# Side-chain replacements in a minibinder for SixA

The binder covers a surface of the bacterial phosphohistidine phosphatase SixA made mostly of loops, where charged, aromatic and small residues lie side by side. The binder has 69 residues, with two helices and a C-terminal tail facing the target. All structures and outcomes here come from computation, not from experiment.

Target sequence: MKLLLVRHAIAEDTETFNAAGGGSDALRPLTEAGRKKMRKGANRLRTQLSGIDLLASSPLLRARETADIIARAFGEVPVVERTELDYHAPVEVALGWLEQLPGSGTVLVVGHQPHLGLLAGLLLTGAARPLIAFRKGGAALLEFPDRISAGEGVLHWVLTASQLRSLKQD

Starting binder: QAFPKEYPLEGAADEEARRENLAKVREEDMALSAKARAGTITPAEQERQNQLTILLRAIYEEMYGKEDI

Co-folded model of the target and the binder:
Amino acid sequence: MKLLLVRHAIAEDTETFNAAGGGSDALRPLTEAGRKKMRKGANRLRTQLSGIDLLASSPLLRARETADIIARAFGEVPVVERTELDYHAPVEVALGWLEQLPGSGTVLVVGHQPHLGLLAGLLLTGAARPLIAFRKGGAALLEFPDRISAGEGVLHWVLTASQLRSLKQD
Amino acid sequence: QAFPKEYPLEGAADEEARRENLAKVREEDMALSAKARAGTITPAEQERQNQLTILLRAIYEEMYGKEDI
């Protein structure tokens, strides 16, 4: 089975959001530039995947907005929110959820740093250590012979958001 | 002191205690995030969350380098 790990796209600057009385960090949205770049990256990502069988997101707004952009690019794939993908959750909890998934198809998850880097470490090496330095809107493709399991992942690629936008459209 | 006293991370007795306190900070901040998303967070809860988020950012920055979480 294939697993894509995606870091949420460019969000509003934390200090600017707070200064404007933005409230909880959970509500900090993507910038317009971040949404535009993510739409282009998501459209180019279609050349790398035959489709998405499960599209899951952290419930934080910046992650959900990123997932919604990806969903639209792939023909309005339903988005499921998972608290296990929130940066607050231990990566072992995220793994526990992923292990329940079928051993076939393509799963894409939208999350945060450093959580995704730690999760990638756990999936690729068996140890929860920061293995991949995801950029905002960047992605990694992992493949598993069967169900998702710690240490069993094979890394196919890691691409920044800029690199995703540079993929061939056709 | 900018951080909640009930979760003493810098003054923890050992690594196990520090790990448990970090888990409590994460759990509380996550619960407050759910209230914010639901529109039910109070001003006092929002102020509490601001303090927890600052603490978490400082911890993550120390452990993993600067990241926009």

Each design is compared with the baseline, the best design up to that point.

## 1. I69->K

The binder's last residue, I69, rests against target Y87, and its backbone hydrogen-bonds to target H8, R62 and H112. With I69->K, affinity will probably fall sharply. No reliable pose emerges, perhaps because lysine brings positive charge near target R62 and gives up a compact hydrophobic contact. I69 stays.

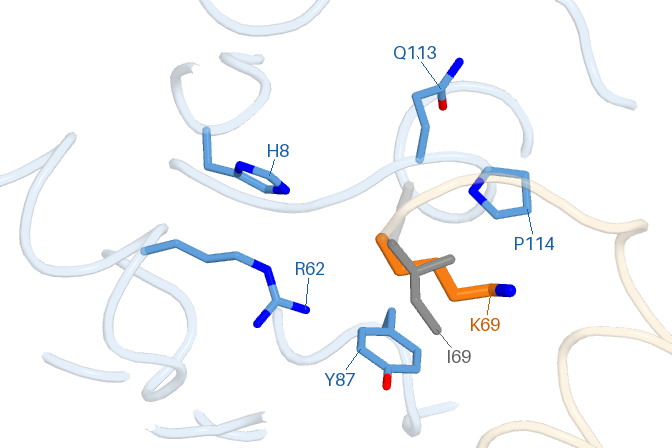
I69->K with target H8, R62 and Y87, showing the old side chain in gray, the new in orange and target residues in blue. The close-ups each come from a single predicted structure, whose polar contacts are dashed; a bond that most other predictions lack is treated as absent in the text.

## 2. R37->Q

Binder R37, in the first helix, lies against target P59. Predicted binding after R37->Q deteriorates greatly, and the binder has no dependable placement. Arginine's length or charge may matter, though its contact with proline hardly explains so large a loss. R37 stays.

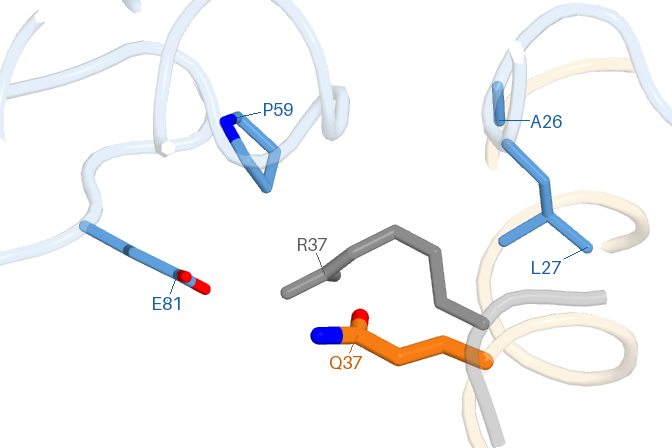
R37->Q, laid onto the earlier pose, near target A26, L27, P59 and E81.

## 3. Q46->F

Consider Q46->F in the second helix, where the glutamine touches target G23 and S24 and hydrogen-bonds to the latter's backbone. Relative to the baseline, predicted affinity is much lower. The pose becomes uncertain, suggesting that a rigid ring fits poorly against this loop. Q46 stays.

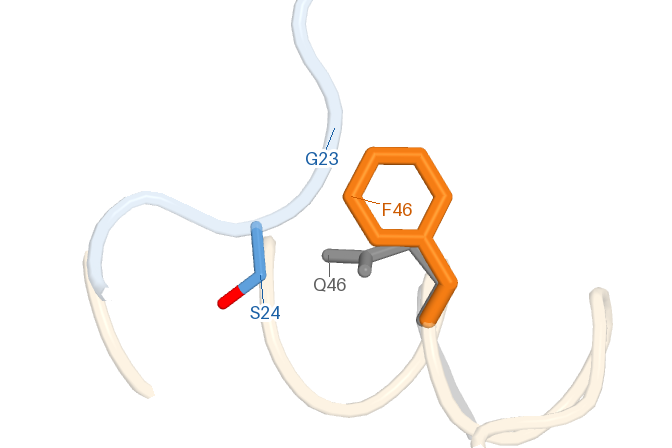
Q46->F beside target G23 and S24.

## 4. M30->R and R37->H

Binder M30 contacts target D86, H88 and A89, while binder R37 meets target P59. For M30->R with R37->H, computed binding is far lower. No credible complex forms. Losing methionine's nonpolar surface, losing arginine's reach, or both could be responsible. Neither replacement is kept.

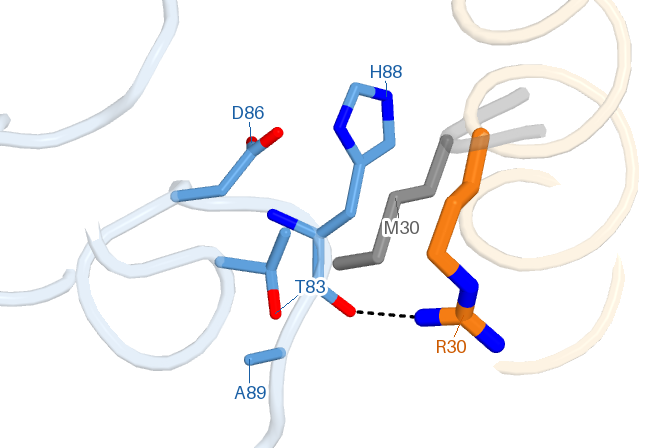
M30->R among target T83, D86, H88 and A89.

## 5. P4->I and N50->I

Binder P4, in the N-terminal loop, has no lasting target contact, and N50, in the second helix, only grazes target G23. With P4->I and N50->I, affinity will probably increase.

Neither isoleucine holds a steady contact. Binder M30 gains target T83, while binder Q46 loses target S24, and binder D68 keeps its salt bridge to target K136 but loses the close packing. These shifts do not clearly explain the gain, and neither replacement can be credited alone. Both enter the baseline.

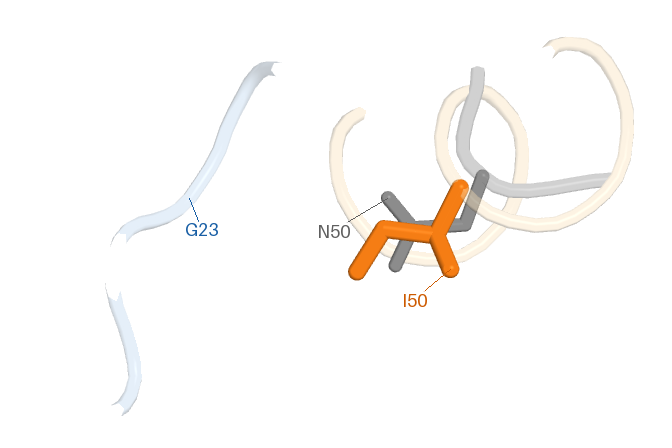
N50->I near target G23.

## 6. E67->Q

In the binder's tail, E67 forms a salt bridge with target R7 and touches target Q113. Predicted binding after E67->Q remains comparable. Glutamine loses the bridge but touches target Q113 and P114, and binder Y60 gains contact with target Y87. The charge appears dispensable, or the new packing offsets its loss. The baseline keeps E67.

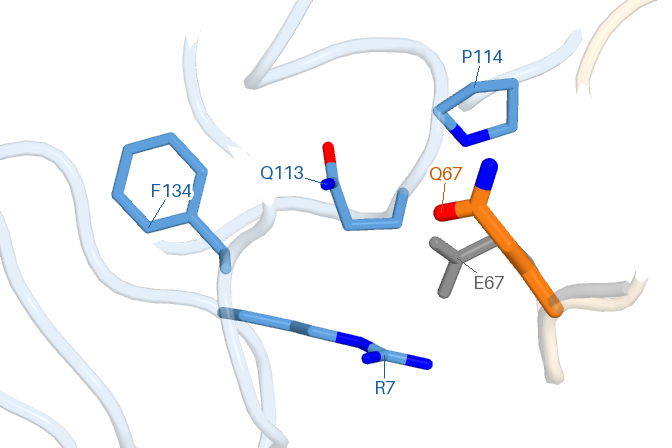
E67->Q with target R7, Q113, P114 and F134.

## 7. I59->A

Consider I59->A, at a position in the binder's second helix with no sustained target contact. Predicted affinity is raised. Alanine makes no such contact either, so the interface offers no explanation, although its high helix propensity might steady the binder. A59 joins the baseline.

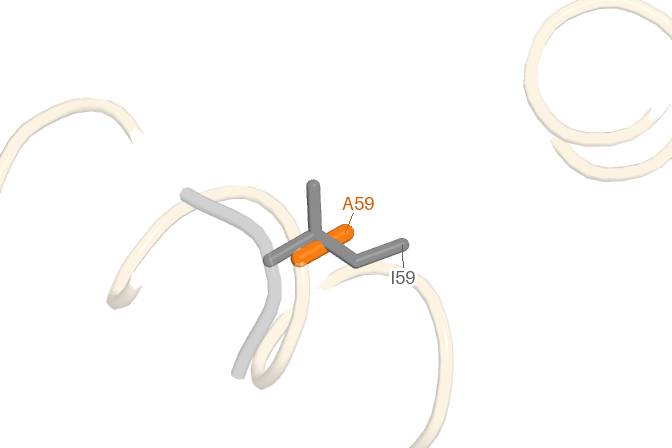
I59->A, with no target residue close enough to draw.

## 8. Q46->M

Binder Q46 now touches only target G23. For Q46->M, computed binding is steady. Methionine keeps that contact. Set beside phenylalanine in design 3, this suggests that a flexible, unbranched shape matters more here than polarity. Q46 is retained.

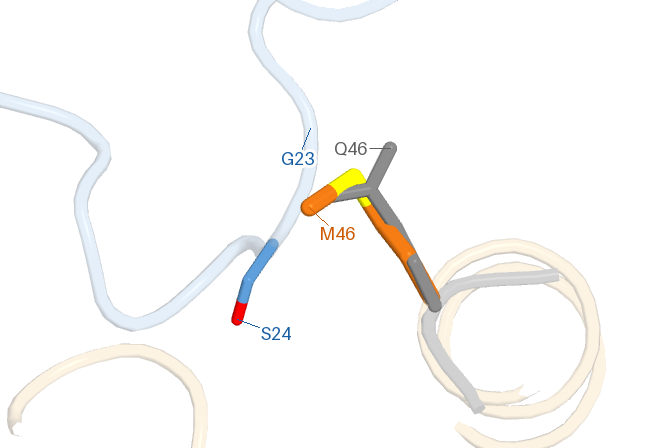
Q46->M next to target G23 and S24.

## 9. R26->N and S33->E

In the binder's first helix, R26 leans on target H88, and S33 brushes target S24, A26, L60 and H88. With R26->N and S33->E, affinity will probably drop steeply. The model cannot place the binder with confidence. Asparagine may be too short for the histidine, or glutamate may crowd the serine's space. Both are dropped.

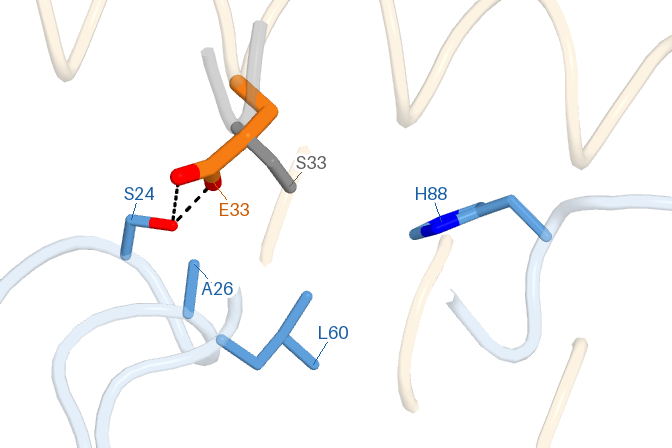
S33->E among target S24, A26, L60 and H88.

## 10. A36->L

Binder A36, also in the first helix, sits against target L27. Predicted binding after A36->L is much weaker. No trustworthy pose remains, plausibly because the gap holds a methyl group but not a leucine. A36 stays.

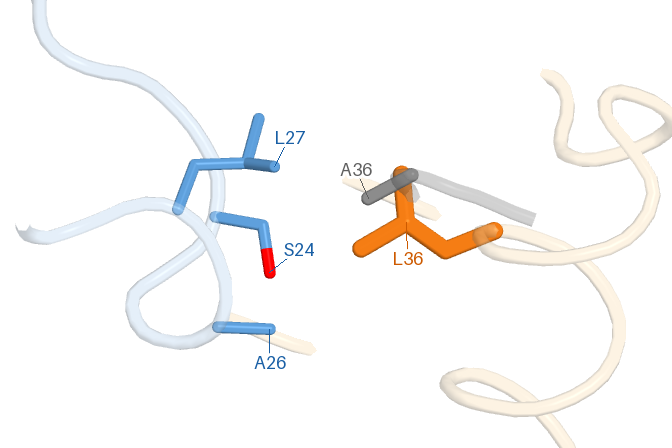
A36->L near target S24, A26 and L27.

## 11. D68->N

Consider D68->N in the tail, where the aspartate forms salt bridges with target R28 and K136 and a backbone hydrogen bond to target R7. Predicted affinity is greatly lowered.

Asparagine only skims target Q113, P114 and A133. The salt bridges from binder R57 to target D25 and from binder E67 to target R7 also vanish. New contacts, binder Y64 with target P130 and binder I69 with target P114, do not make up for this. Since the side chains are similar in size, the negative charge probably anchors the tail. D68 stays.

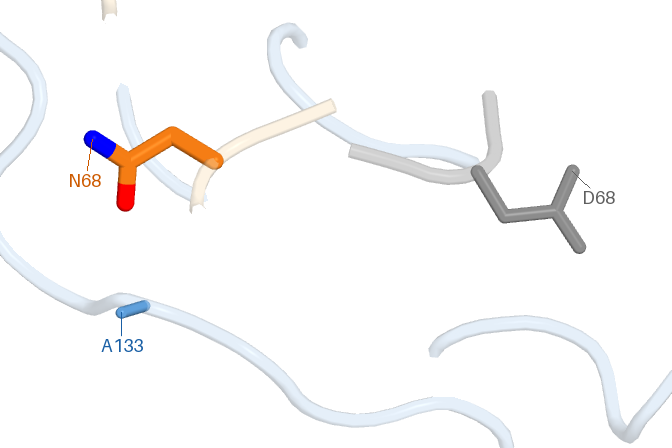
D68->N near target A133, with the old binder laid onto the new pose.

## 12. Q49->N

Binder Q49, in the second helix, hydrogen-bonds to target S24. For Q49->N, computed binding is higher. The shorter amide keeps the bond, and neighbouring I50 now touches target G23, so the helix may sit more snugly against this loop. N49 enters the baseline.

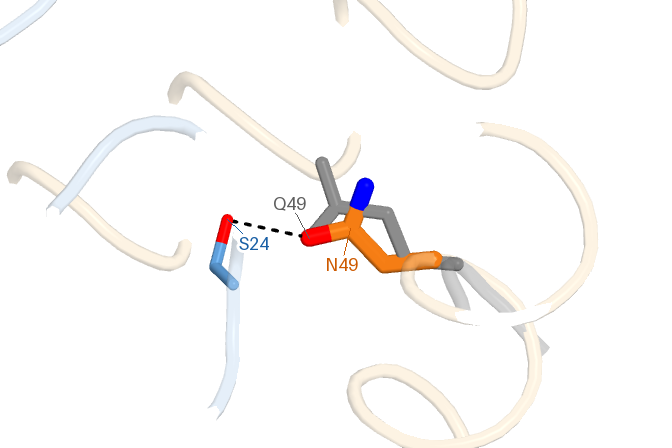
Q49->N beside target S24.

## 13. E67->Q

On the updated baseline, binder E67 still pairs with target R7 and touches target Q113. With E67->Q, affinity will probably stay put. Glutamine again trades the salt bridge for contact with target P114 while keeping Q113, which supports the reading of design 6. E67 is retained.

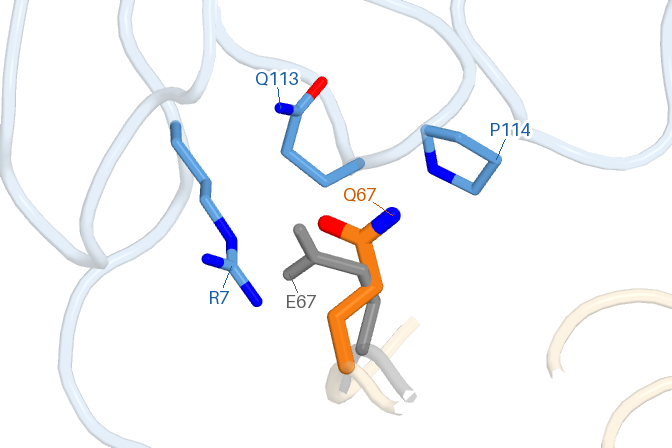
E67->Q with target R7, Q113 and P114.

## 14. R37->I and N49->Y

Binder R37 lies against target A26 and P59, and binder N49 hydrogen-bonds to target S24. Predicted binding after R37->I and N49->Y deteriorates.

Isoleucine keeps arginine's contacts and adds target L60. Tyrosine rests on target S24 and bonds to the backbone of target A26 instead, while binder Y60 loses its packing with target Y87. The added contacts may come at the cost of the overall fit, but the two effects cannot be separated. Neither replacement is kept.

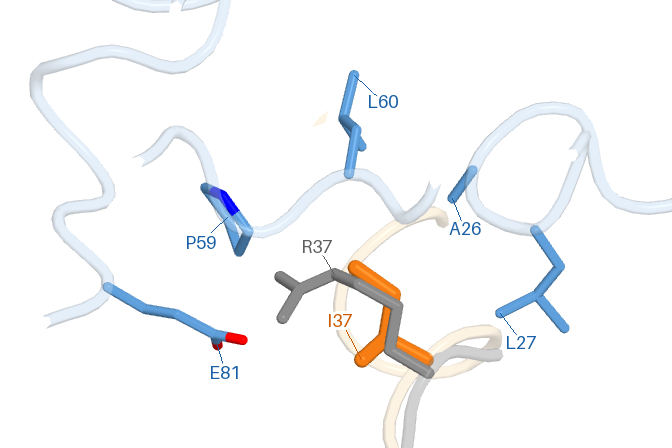
R37->I near target A26, L27, P59, L60 and E81.

## 15. D29->F and S33->Q

Consider D29->F with S33->Q. Binder D29 touches and hydrogen-bonds to target H88, while binder S33 lightly meets target S24, A26 and H88. Predicted affinity is far lower, with no convincing pose. Phenylalanine cannot make the side-chain hydrogen bond, and either larger residue could crowd the histidine. Both are dropped.

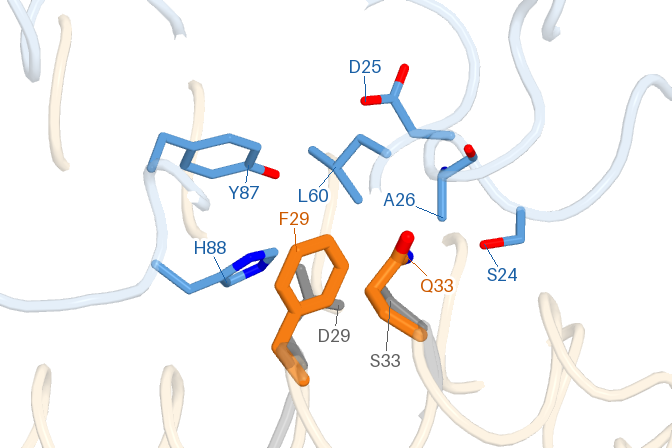
D29->F and S33->Q, laid onto the earlier pose, near target S24, A26, Y87 and H88.

## 16. D29->N and S33->D

Binder D29 again starts out bonded to target H88, with binder S33 in light contact nearby. For D29->N with S33->D, computed binding is lower.

Asparagine preserves the histidine contacts, and the new aspartate bonds to target S24 and touches target A26. Binder I69 gains target P114, but binder I50 leaves target G23. Binder R57 loses its packing with target T14 and approaches the like-charged target R62. A shifted fit may outweigh the new bond, though neither replacement is isolated. The baseline stands.

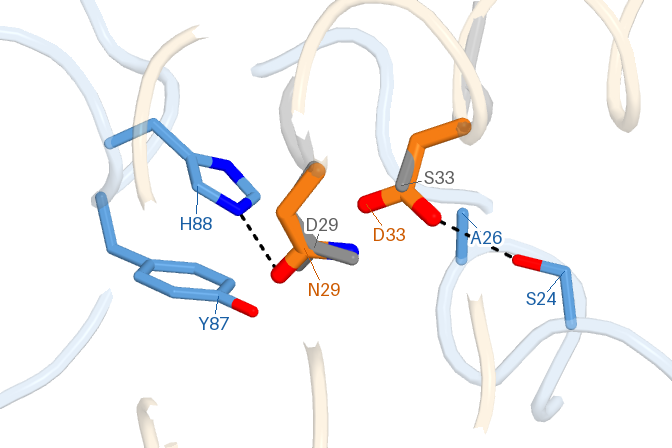
D29->N and S33->D near target S24, A26, Y87 and H88.

## The resulting binder

The best design is design 12, carrying P4->I, Q49->N, N50->I and I59->A. It is predicted to bind far better than the start, with a confidently modelled interface.

Final binder: QAFIKEYPLEGAADEEARRENLAKVREEDMALSAKARAGTITPAEQERNIQLTILLRAAYEEMYGKEDI

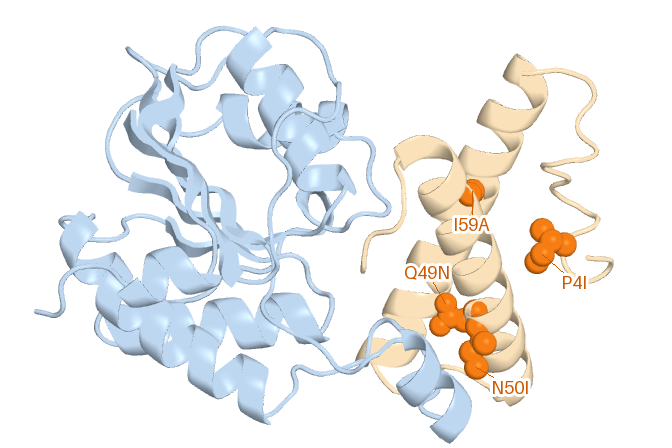
The final complex, with the target pale blue, the binder pale orange and the side chains that differ from the start as orange spheres.

## What this target wants

The predictions favor a tail with a negative charge at binder position 68, between target R28 and K136, and isoleucine over lysine at 69, against target Y87. Position 67 accepts glutamate or glutamine.

In the first helix, they favor a small A36 facing target L27, a long R37 over target P59, and R26, D29 and M30 around target H88. Every design that enlarges binder S33 fares worse, though always alongside another replacement.

In the second helix, they favor a short amide at 49 for target S24 and a flexible side chain at 46. Binder R57 pairs with target D25, and binder Y60 and Y64 cover target Y87, P114 and L118, though these positions are untested. Away from the target, alanine is favored at 59, and isoleucines at 4 and 50 are favored as a pair, with the latter eventually reaching target G23.

The predictions argue against added bulk at 36, an aromatic ring at 46, glutamine at 37, a neutral amide at 68 and lysine at 69.